# A nanobody at the surface of a DUF192 protein

The starting design is a 115-residue nanobody that rests all three CDR loops and part of its framework against a DUF192 domain-containing protein from Eubacteriales.

Target sequence, possibly one domain of the protein: MKIIKVQRIITANTFLKRLRGYMFTEKPNIKEVLILEDCSSIHTFNMKFELDVLFLDEDDRVIKVLRGLKRRKIIPTVLDCVKVVEAASPLFSSVEPNECIRFEKND

Starting nanobody: QVQLQESGGGLVQPGGSLRLSCAASGSNPDLLFTGWYRQPPGKQREWVATIFIDGGTLYADSVKGRFAISRDNAKNTVYLQMNDLKPEDTAVYYCNAVNEYGESWGQGTQVTVSS

Folding the sequences together gives this model.
């Protein structure tokens, strides 16, 4: 289990929150993750910064890692993915496939 | 492939209004969001407004309160109502739409605000 410590965790648990994601928002000035629940695909249209992205299975195991994902991309459904985690690059630079991941707030 | 056709551009005096239209056609255009961009003379294209599949809207700061984006689902058409137009709004306006397969652009329509 790899623990990633961050200053803020945002959860997107509705279709519309997941669709909007980080669209039109400035790059966070703190370590932050956006967790897209019940999600297996993403887009980067109208992004203002590059993303690092984790695709997780039901056991929080990394199926796929995308680093420095550029704007104007669609990533189709990732098999067995139930949760996606987005962050500004390069937050996930050391995360590898098959690692089990947990996020903890720095408080 | 979704095809987009803009219309409604033209010449208008400062303080005037125009309504742009973006008609979508093609096989079953289940659009996640549709938006307007503009390219002022000699400048890079910039985002103006977006309407999402649920009807939610977002605007660039430079047009908030003056522009309104809306959709008529029966006509598969998205509108941009532009009020209180200023010379800096002069640009080619492009419609953009995104579905699960990618994005599509219209050809652009010229808006000129000149006294």
């Amino acid at each position: 289990m790899k623990i990633i410590k961050v200053q803020r965790i945002i959860t997107a648990n509705t279709f519309l929150k997941r669709l909007r994601g980080y669209m039109f928002t400035e790059k966070p000035n703190i370590k932050e993750v956006l967790i897209l629940e019940d999600c297996s695909s993403i887009h980067t249209f109208n992004m203002k910064f590059e993303l690092d992205v984790l695709f997780l299975d039901e056991d929080d195991r990394v199926i796929k890692v995308l680093r420095g994902l550029k704007r104007r991309k669609i990533i189709p459904t990732v098999l067995d993915c139930v949760k996606v985690v987005e962050a500004a690059s390069p937050l996930f630079s050391s995360v590898e496939p098959n690692e089990c991941i947990r996020f903890e707030k720095n408080d | 492939q979704v095809q987009l056709q803009e219309s409604g551009g033209g010449l208008v005096q400062p303080g005037g209004s125009l309504r742009l239209s973006c008609a979508a056609s093609g096989s079953n255009p289940d659009l996640l969001f549709t938006g307007w961009y503009r390219q002022p003379p000699g400048k890079q294209r910039e985002w103006v407004a977006t309407i999402f599949i649920d009807g939610g809207t977002l605007y660039a700061d430079s047009v908030k309160g003056r522009f309104a984006i809306s959709r008529d689902n029966a006509k598969n058409t998205v509108y941009l109502q532009m009020n209180d137009l200023k010379p800096e709004d002069t640009a080619v306006y492009y419609c953009n739409a995104v579905n699960e397969y990618g994005e599509s652009w219209g050809q652009g329509t010229q808006v000129t605000v000149s006294s």

Numbering runs sequentially along each chain and follows no antibody scheme. All structures and binding changes come from a computed assessment of each variant's interface, not from measurement.

In CDR1, Phe33 sits among target Leu19, Met23, His43 and Phe45, while Leu32 also meets Leu19. In CDR2, Phe52 lies against target Leu19, Arg20 and Met23, and Ile53 and Asp54 meet the target's helical Phe15 and Leu16, respectively. Binder Trp47, Thr50 and Leu58 gather around target Phe24, and framework Tyr37 hydrogen-bonds to target Asn46. In CDR3, Val98 and Glu103 contact target Phe45, and Glu103 forms a salt bridge with target Arg72.

Each mutant is made from and compared with the reference, the best design so far, which is initially this one.

## CDR1 and the edge of CDR3

F33Y+Y101S is predicted to impair binding. Binder Phe33 has largely nonpolar neighbours, whereas Tyr101 only grazes target Ile74. The mutant cannot be placed reliably on the target, so its new contacts are unknown. Burying a hydroxyl at position 33 may be costly, but that effect cannot be separated from losing the ring at 101.

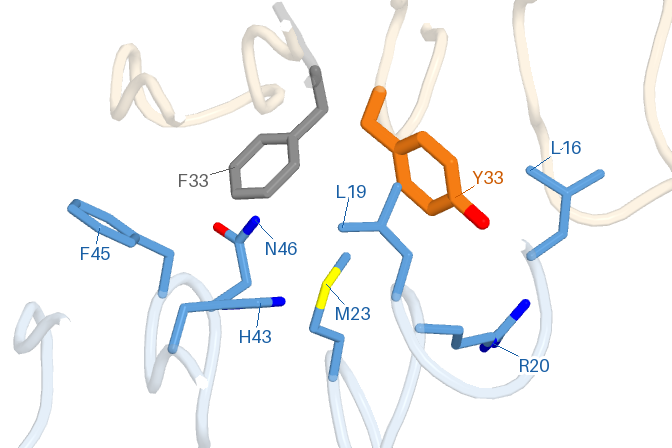
F33Y near target Leu19, Met23, His43 and Phe45, with the old side chain in gray, the new one in orange and target residues in blue. The close-ups each come from a single predicted structure, whose polar contacts are dashed; the text counts only contacts that most of the models share.

With G102S, predicted binding weakens. Binder Gly102 just brushes target Ile74, and the serine mutant has no dependable modelled position. Glycine allows tight spaces and backbone angles that other residues do not, which may matter in this loop.

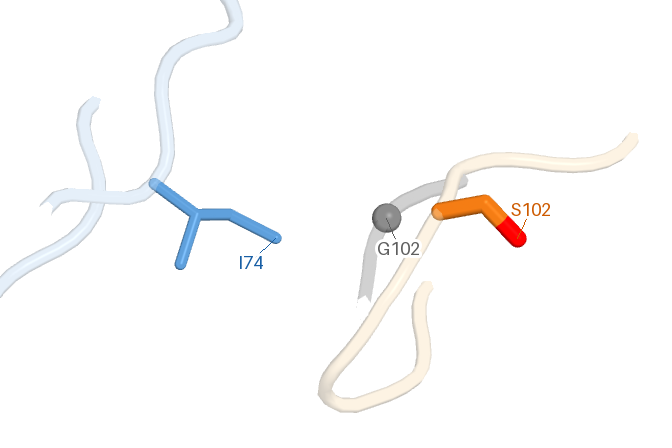
G102S beside target Ile74.

G102D is also expected to impair binding. It puts a charge where glycine skims the target's nonpolar Ile74, and the resulting arrangement is uncertain. Since neutral serine loses too, the simpler inference is that giving up glycine is itself costly.

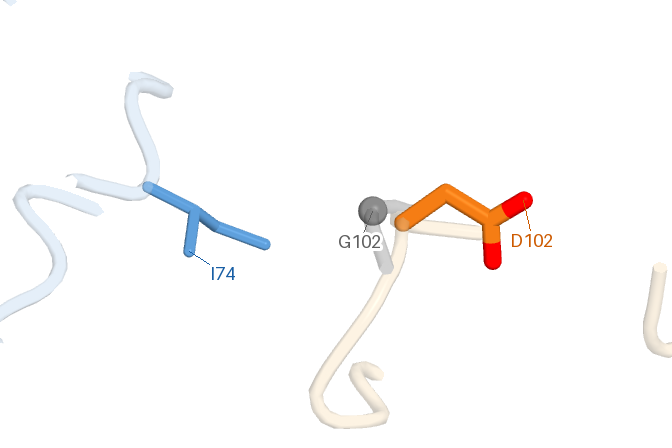
G102D beside target Ile74.

## Around target Arg20 and Phe24

F52E is predicted to impair binding. Binder Phe52 covers target Leu19, Arg20 and Met23, while the glutamate's contacts cannot be assigned. A nearby arginine might seem to invite an acid, but any attraction probably fails to repay the lost nonpolar surface.

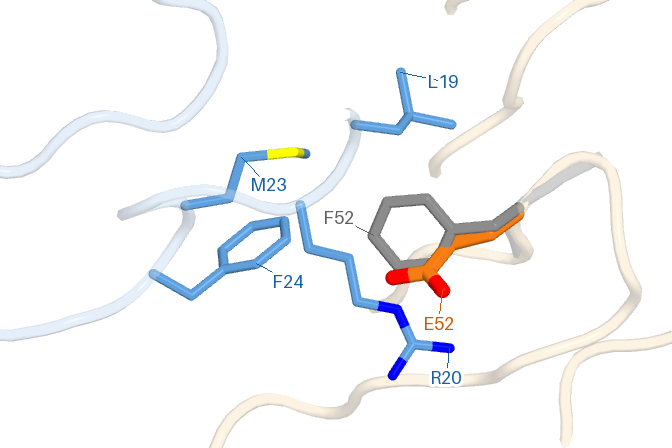
F52E, laid onto the earlier design's pose, with target Leu19, Arg20, Met23 and Phe24.

The pair T50V+G102D lowers predicted binding. In the reference, Thr50 leans on target Phe24 and Gly102 lies near target Ile74, but the mutant yields no trustworthy complex. G102D already loses alone, so this says little about valine at 50.

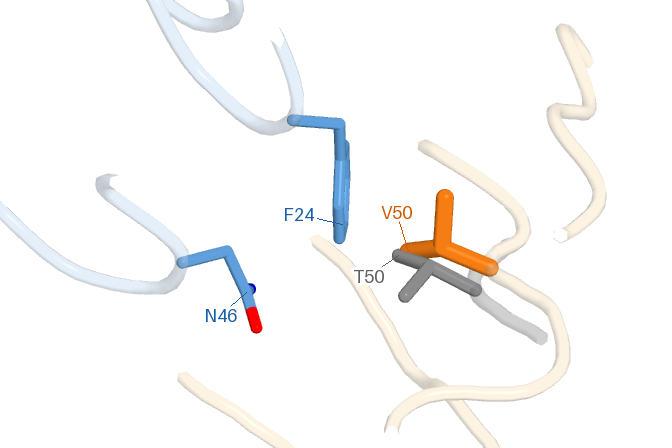
T50V with target Phe24 and Asn46.

For D54N, the prediction is impaired binding. Binder Asp54 rests against target Leu16, and where asparagine would sit is unresolved. The edit removes a charge while keeping nearly the same shape, and the contacts do not explain the loss.

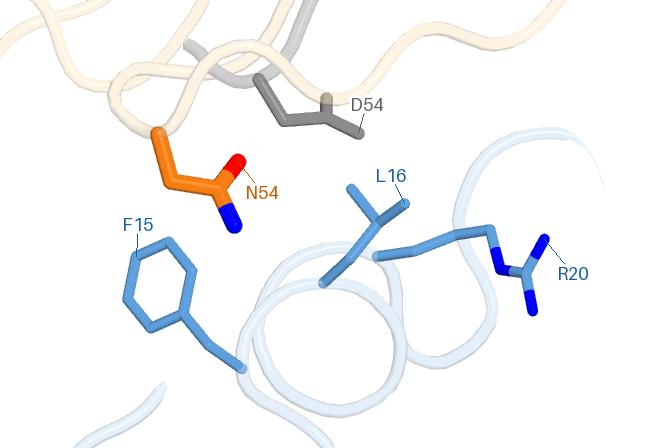
D54N near target Phe15, Leu16 and Arg20.

G56W is computed to bind less well. Binder Gly56 makes only glancing contact with target Arg20, and the mutant's placement is unclear. The bulky indole may crowd the interface or distort CDR2. The starting design remains the reference.

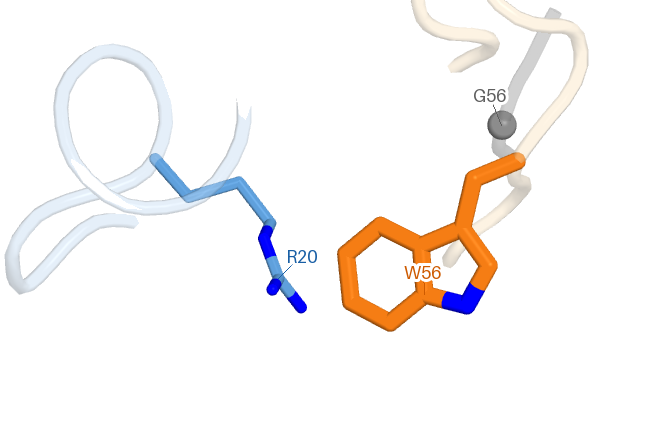
G56W beside target Arg20.

L58E+E100R+Y101R is predicted to improve binding. Like the leucine it replaces, binder Glu58 contacts target Phe24, but it adds a salt bridge to target Arg20. Binder Phe52 also gains contact with Phe24. Positions 100 and 101 only skim target Ile74, both before and after.

Glutamate plausibly suits position 58 because its methylene groups can lie against a ring while its charged tip reaches the arginine. The edits arrive together, however, so none can take sole credit. All three are carried into the new reference.

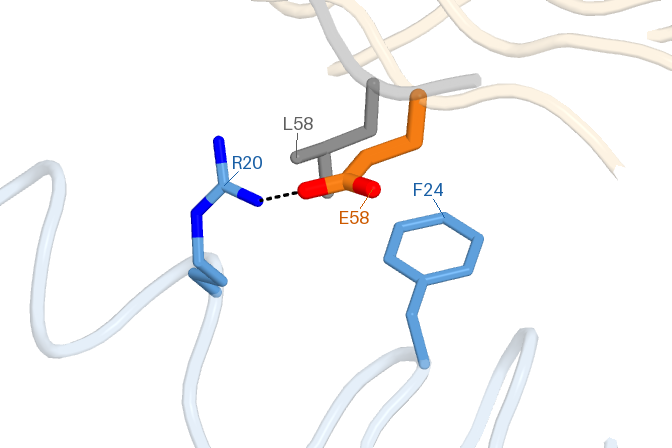
L58E with target Arg20 and Phe24.

## The flanks near target Phe15 and Arg72

L32F+I53V leaves predicted binding about the same. In the current reference, Leu32 contacts target Phe15 and Leu19, and Phe32 keeps only Leu19. Binder Ile53 lightly touches target Phe15, Leu16 and Leu19, and Val53 still brushes the first two. Binder Glu58 also gains packing against target Arg20. These modest changes may offset each other, and neither edit is kept.

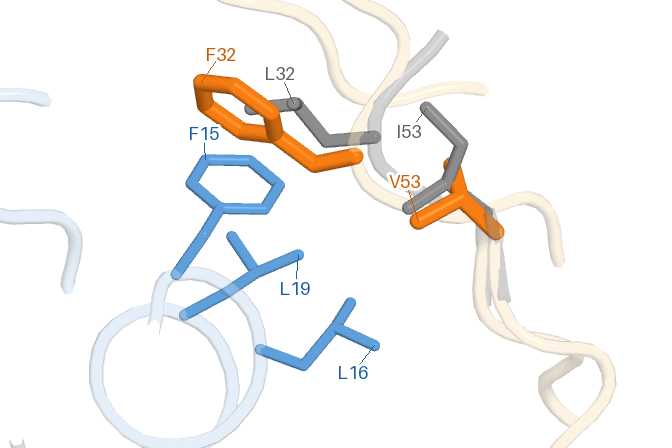
L32F+I53V with target Phe15, Leu16 and Leu19.

E103Y makes no appreciable difference to predicted binding. Tyrosine gives up the salt bridge to target Arg72, keeps contact with Phe45 and adds contact with Ile74. The extra nonpolar packing seems to compensate for the lost charge pair. The reference retains Glu103.

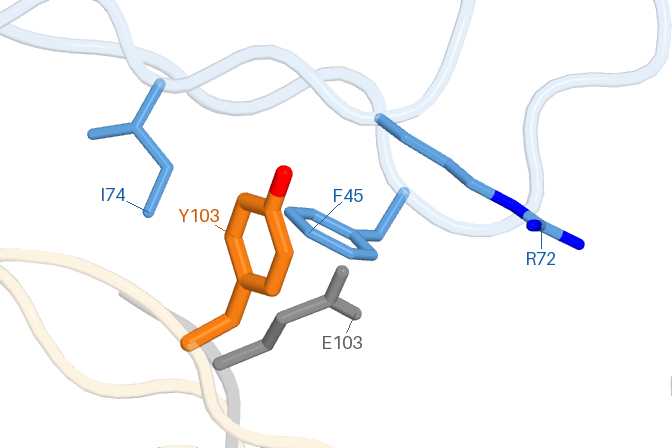
E103Y with target Phe45, Arg72 and Ile74.

E103D is predicted to impair binding. Binder Glu103 reaches both Phe45 and Arg72 on the target, whereas the aspartate mutant cannot be positioned with confidence. Aspartate keeps the charge but is a methylene shorter. Taken with the tyrosine result, this suggests that reach matters more here than charge alone.

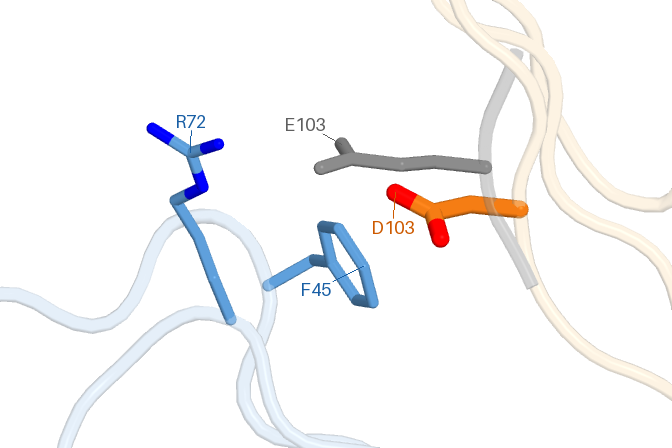
E103D with target Phe45 and Arg72.

## CDR2 along the target's helical face

Predicted binding improves with F52Y+G56S. Binder Phe52 contacts target Arg20, Met23 and Phe24 in the reference, while Tyr52 lies against Leu16 and Met23. Binder Gly56 has no consistent partner at this stage, and Ser56 makes faint contact with target Leu16. Keeping an aromatic ring while adding small polar groups may settle CDR2 against the helix, though neither edit is tested alone. Both join the reference.

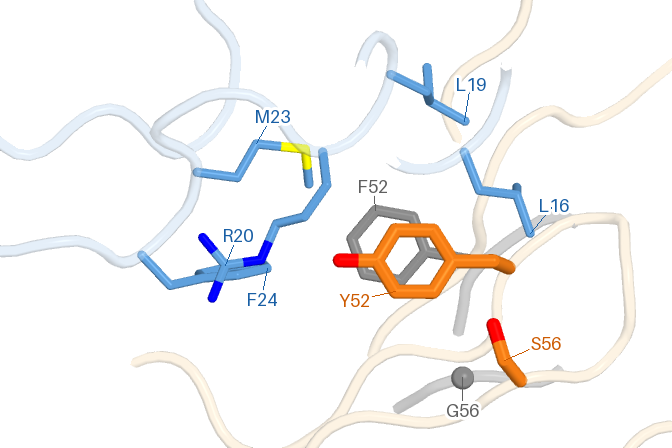
F52Y+G56S with target Leu16, Leu19, Arg20, Met23 and Phe24.

E58L+R100L is expected to impair binding severely. Leucine cannot make binder Glu58's salt bridge to target Arg20, while Arg100 has only marginal contact with target Phe15 and Ile74. The mutant's own contacts are uncertain. Losing the bridge is the likelier cause, although the edit at 100 may contribute, and the reference stands.

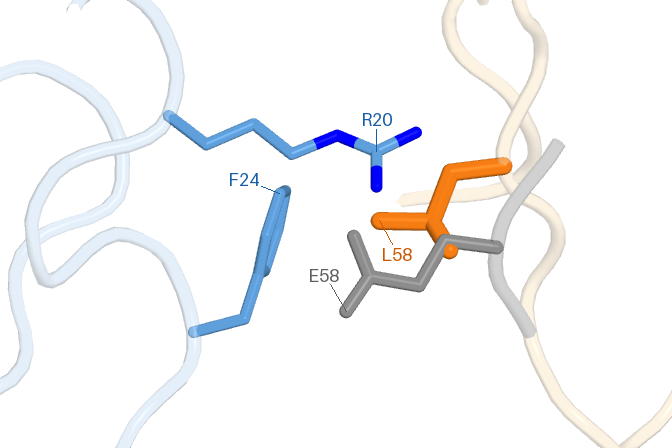
E58L with target Arg20 and Phe24.

D54T is predicted to improve binding greatly. Binder Asp54 contacts target Leu16, and Thr54 engages both Leu16 and Phe15. Threonine's branched side chain offers a methyl group to this nonpolar patch. Asparagine lost in the earlier background, which suggests that shape and nonpolar surface matter beyond simply removing the charge. This gain belongs to a single edit, and Thr54 is carried forward.

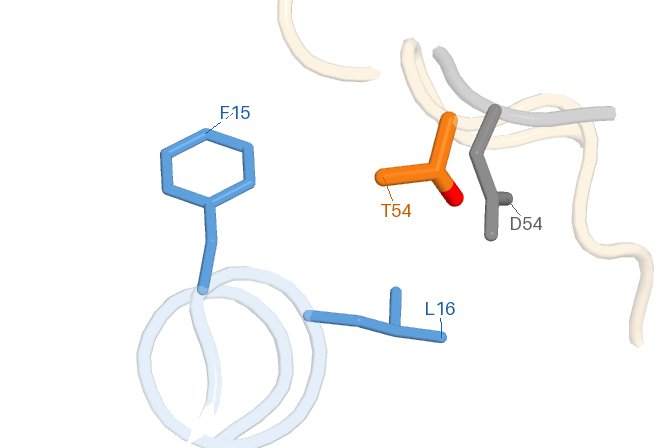
D54T with target Phe15 and Leu16.

## Around target Met23, His43 and Phe45

F33Y+E58L+E103I brings a large drop in predicted binding. It alters the binder ring lying among target Leu19, Met23, His43 and Phe45, and removes the acids that pair with target Arg20 and Arg72. No reliable arrangement emerges for the mutant. Any of these changes could contribute, and none is kept.

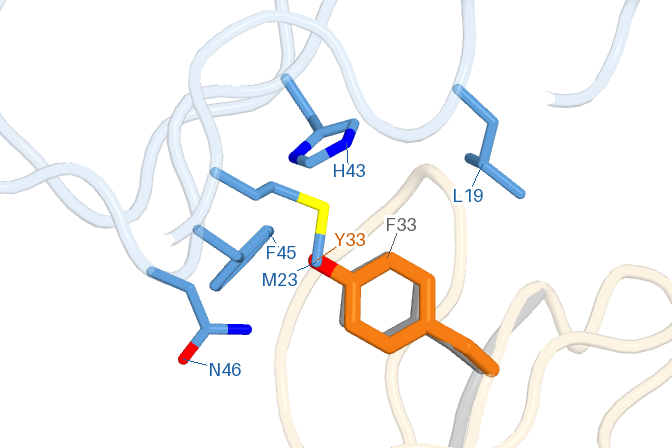
F33Y, laid onto the earlier design's pose, with target Leu19, Met23, His43 and Phe45.

F33W is predicted to impair binding sharply. Binder Phe33 fits among those same neighbours, target Leu19, Met23, His43 and Phe45, but tryptophan's contacts cannot be established. Both Tyr33 mutants also lost, albeit with other edits present. The site therefore seems to fit a plain phenyl ring with little room to spare, and Phe33 stays.

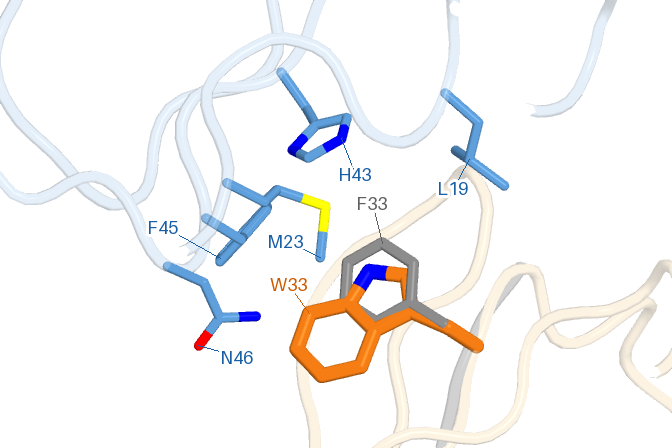
F33W, laid onto the earlier design's pose, with target Leu19, Met23, His43 and Phe45.

## The whole interface

The best design carries F52Y+D54T+G56S+L58E+E100R+Y101R. It is predicted to bind far better than the start, and its interface is modelled with confidence.

Final nanobody: QVQLQESGGGLVQPGGSLRLSCAASGSNPDLLFTGWYRQPPGKQREWVATIYITGSTEYADSVKGRFAISRDNAKNTVYLQMNDLKPEDTAVYYCNAVNRRGESWGQGTQVTVSS

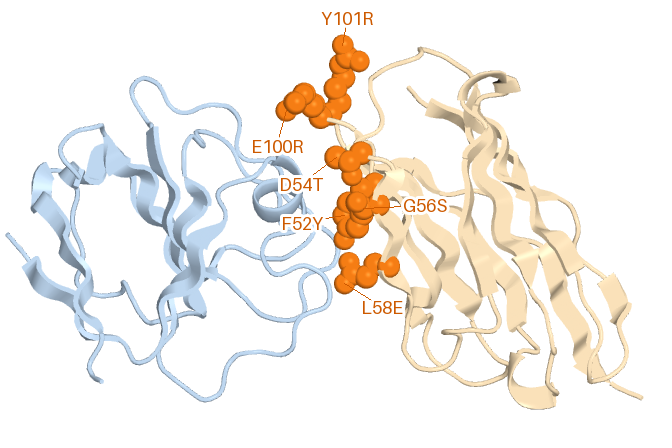
The final complex, with the target pale blue, the binder pale orange and side chains that differ from the start as orange spheres.

The predictions favor a binder that covers this target's nonpolar surface with closely fitting side chains. That means phenylalanine at 33 against target Leu19, Met23, His43 and Phe45, and threonine at 54 against target Phe15 and Leu16. Position 52 appears to want an aromatic ring, and the final Tyr52, introduced with Ser56, spans target Leu16, Leu19, Arg20 and Met23.

They also favor glutamate at 58, paired with target Arg20, though that evidence comes from combined edits. Position 103 seems to need enough length to reach target Phe45 and a further partner, which glutamate or tyrosine supplies. Binder Tyr37, Trp47, Thr50 and Val98 keep their contacts but are not tested individually, and positions 32 and 53 tolerate a joint nonpolar swap.

The predictions argue against a larger ring at 33, an acid at 52, asparagine at 54, great bulk at 56, a shortened acid at 103, and serine or aspartate in place of Gly102.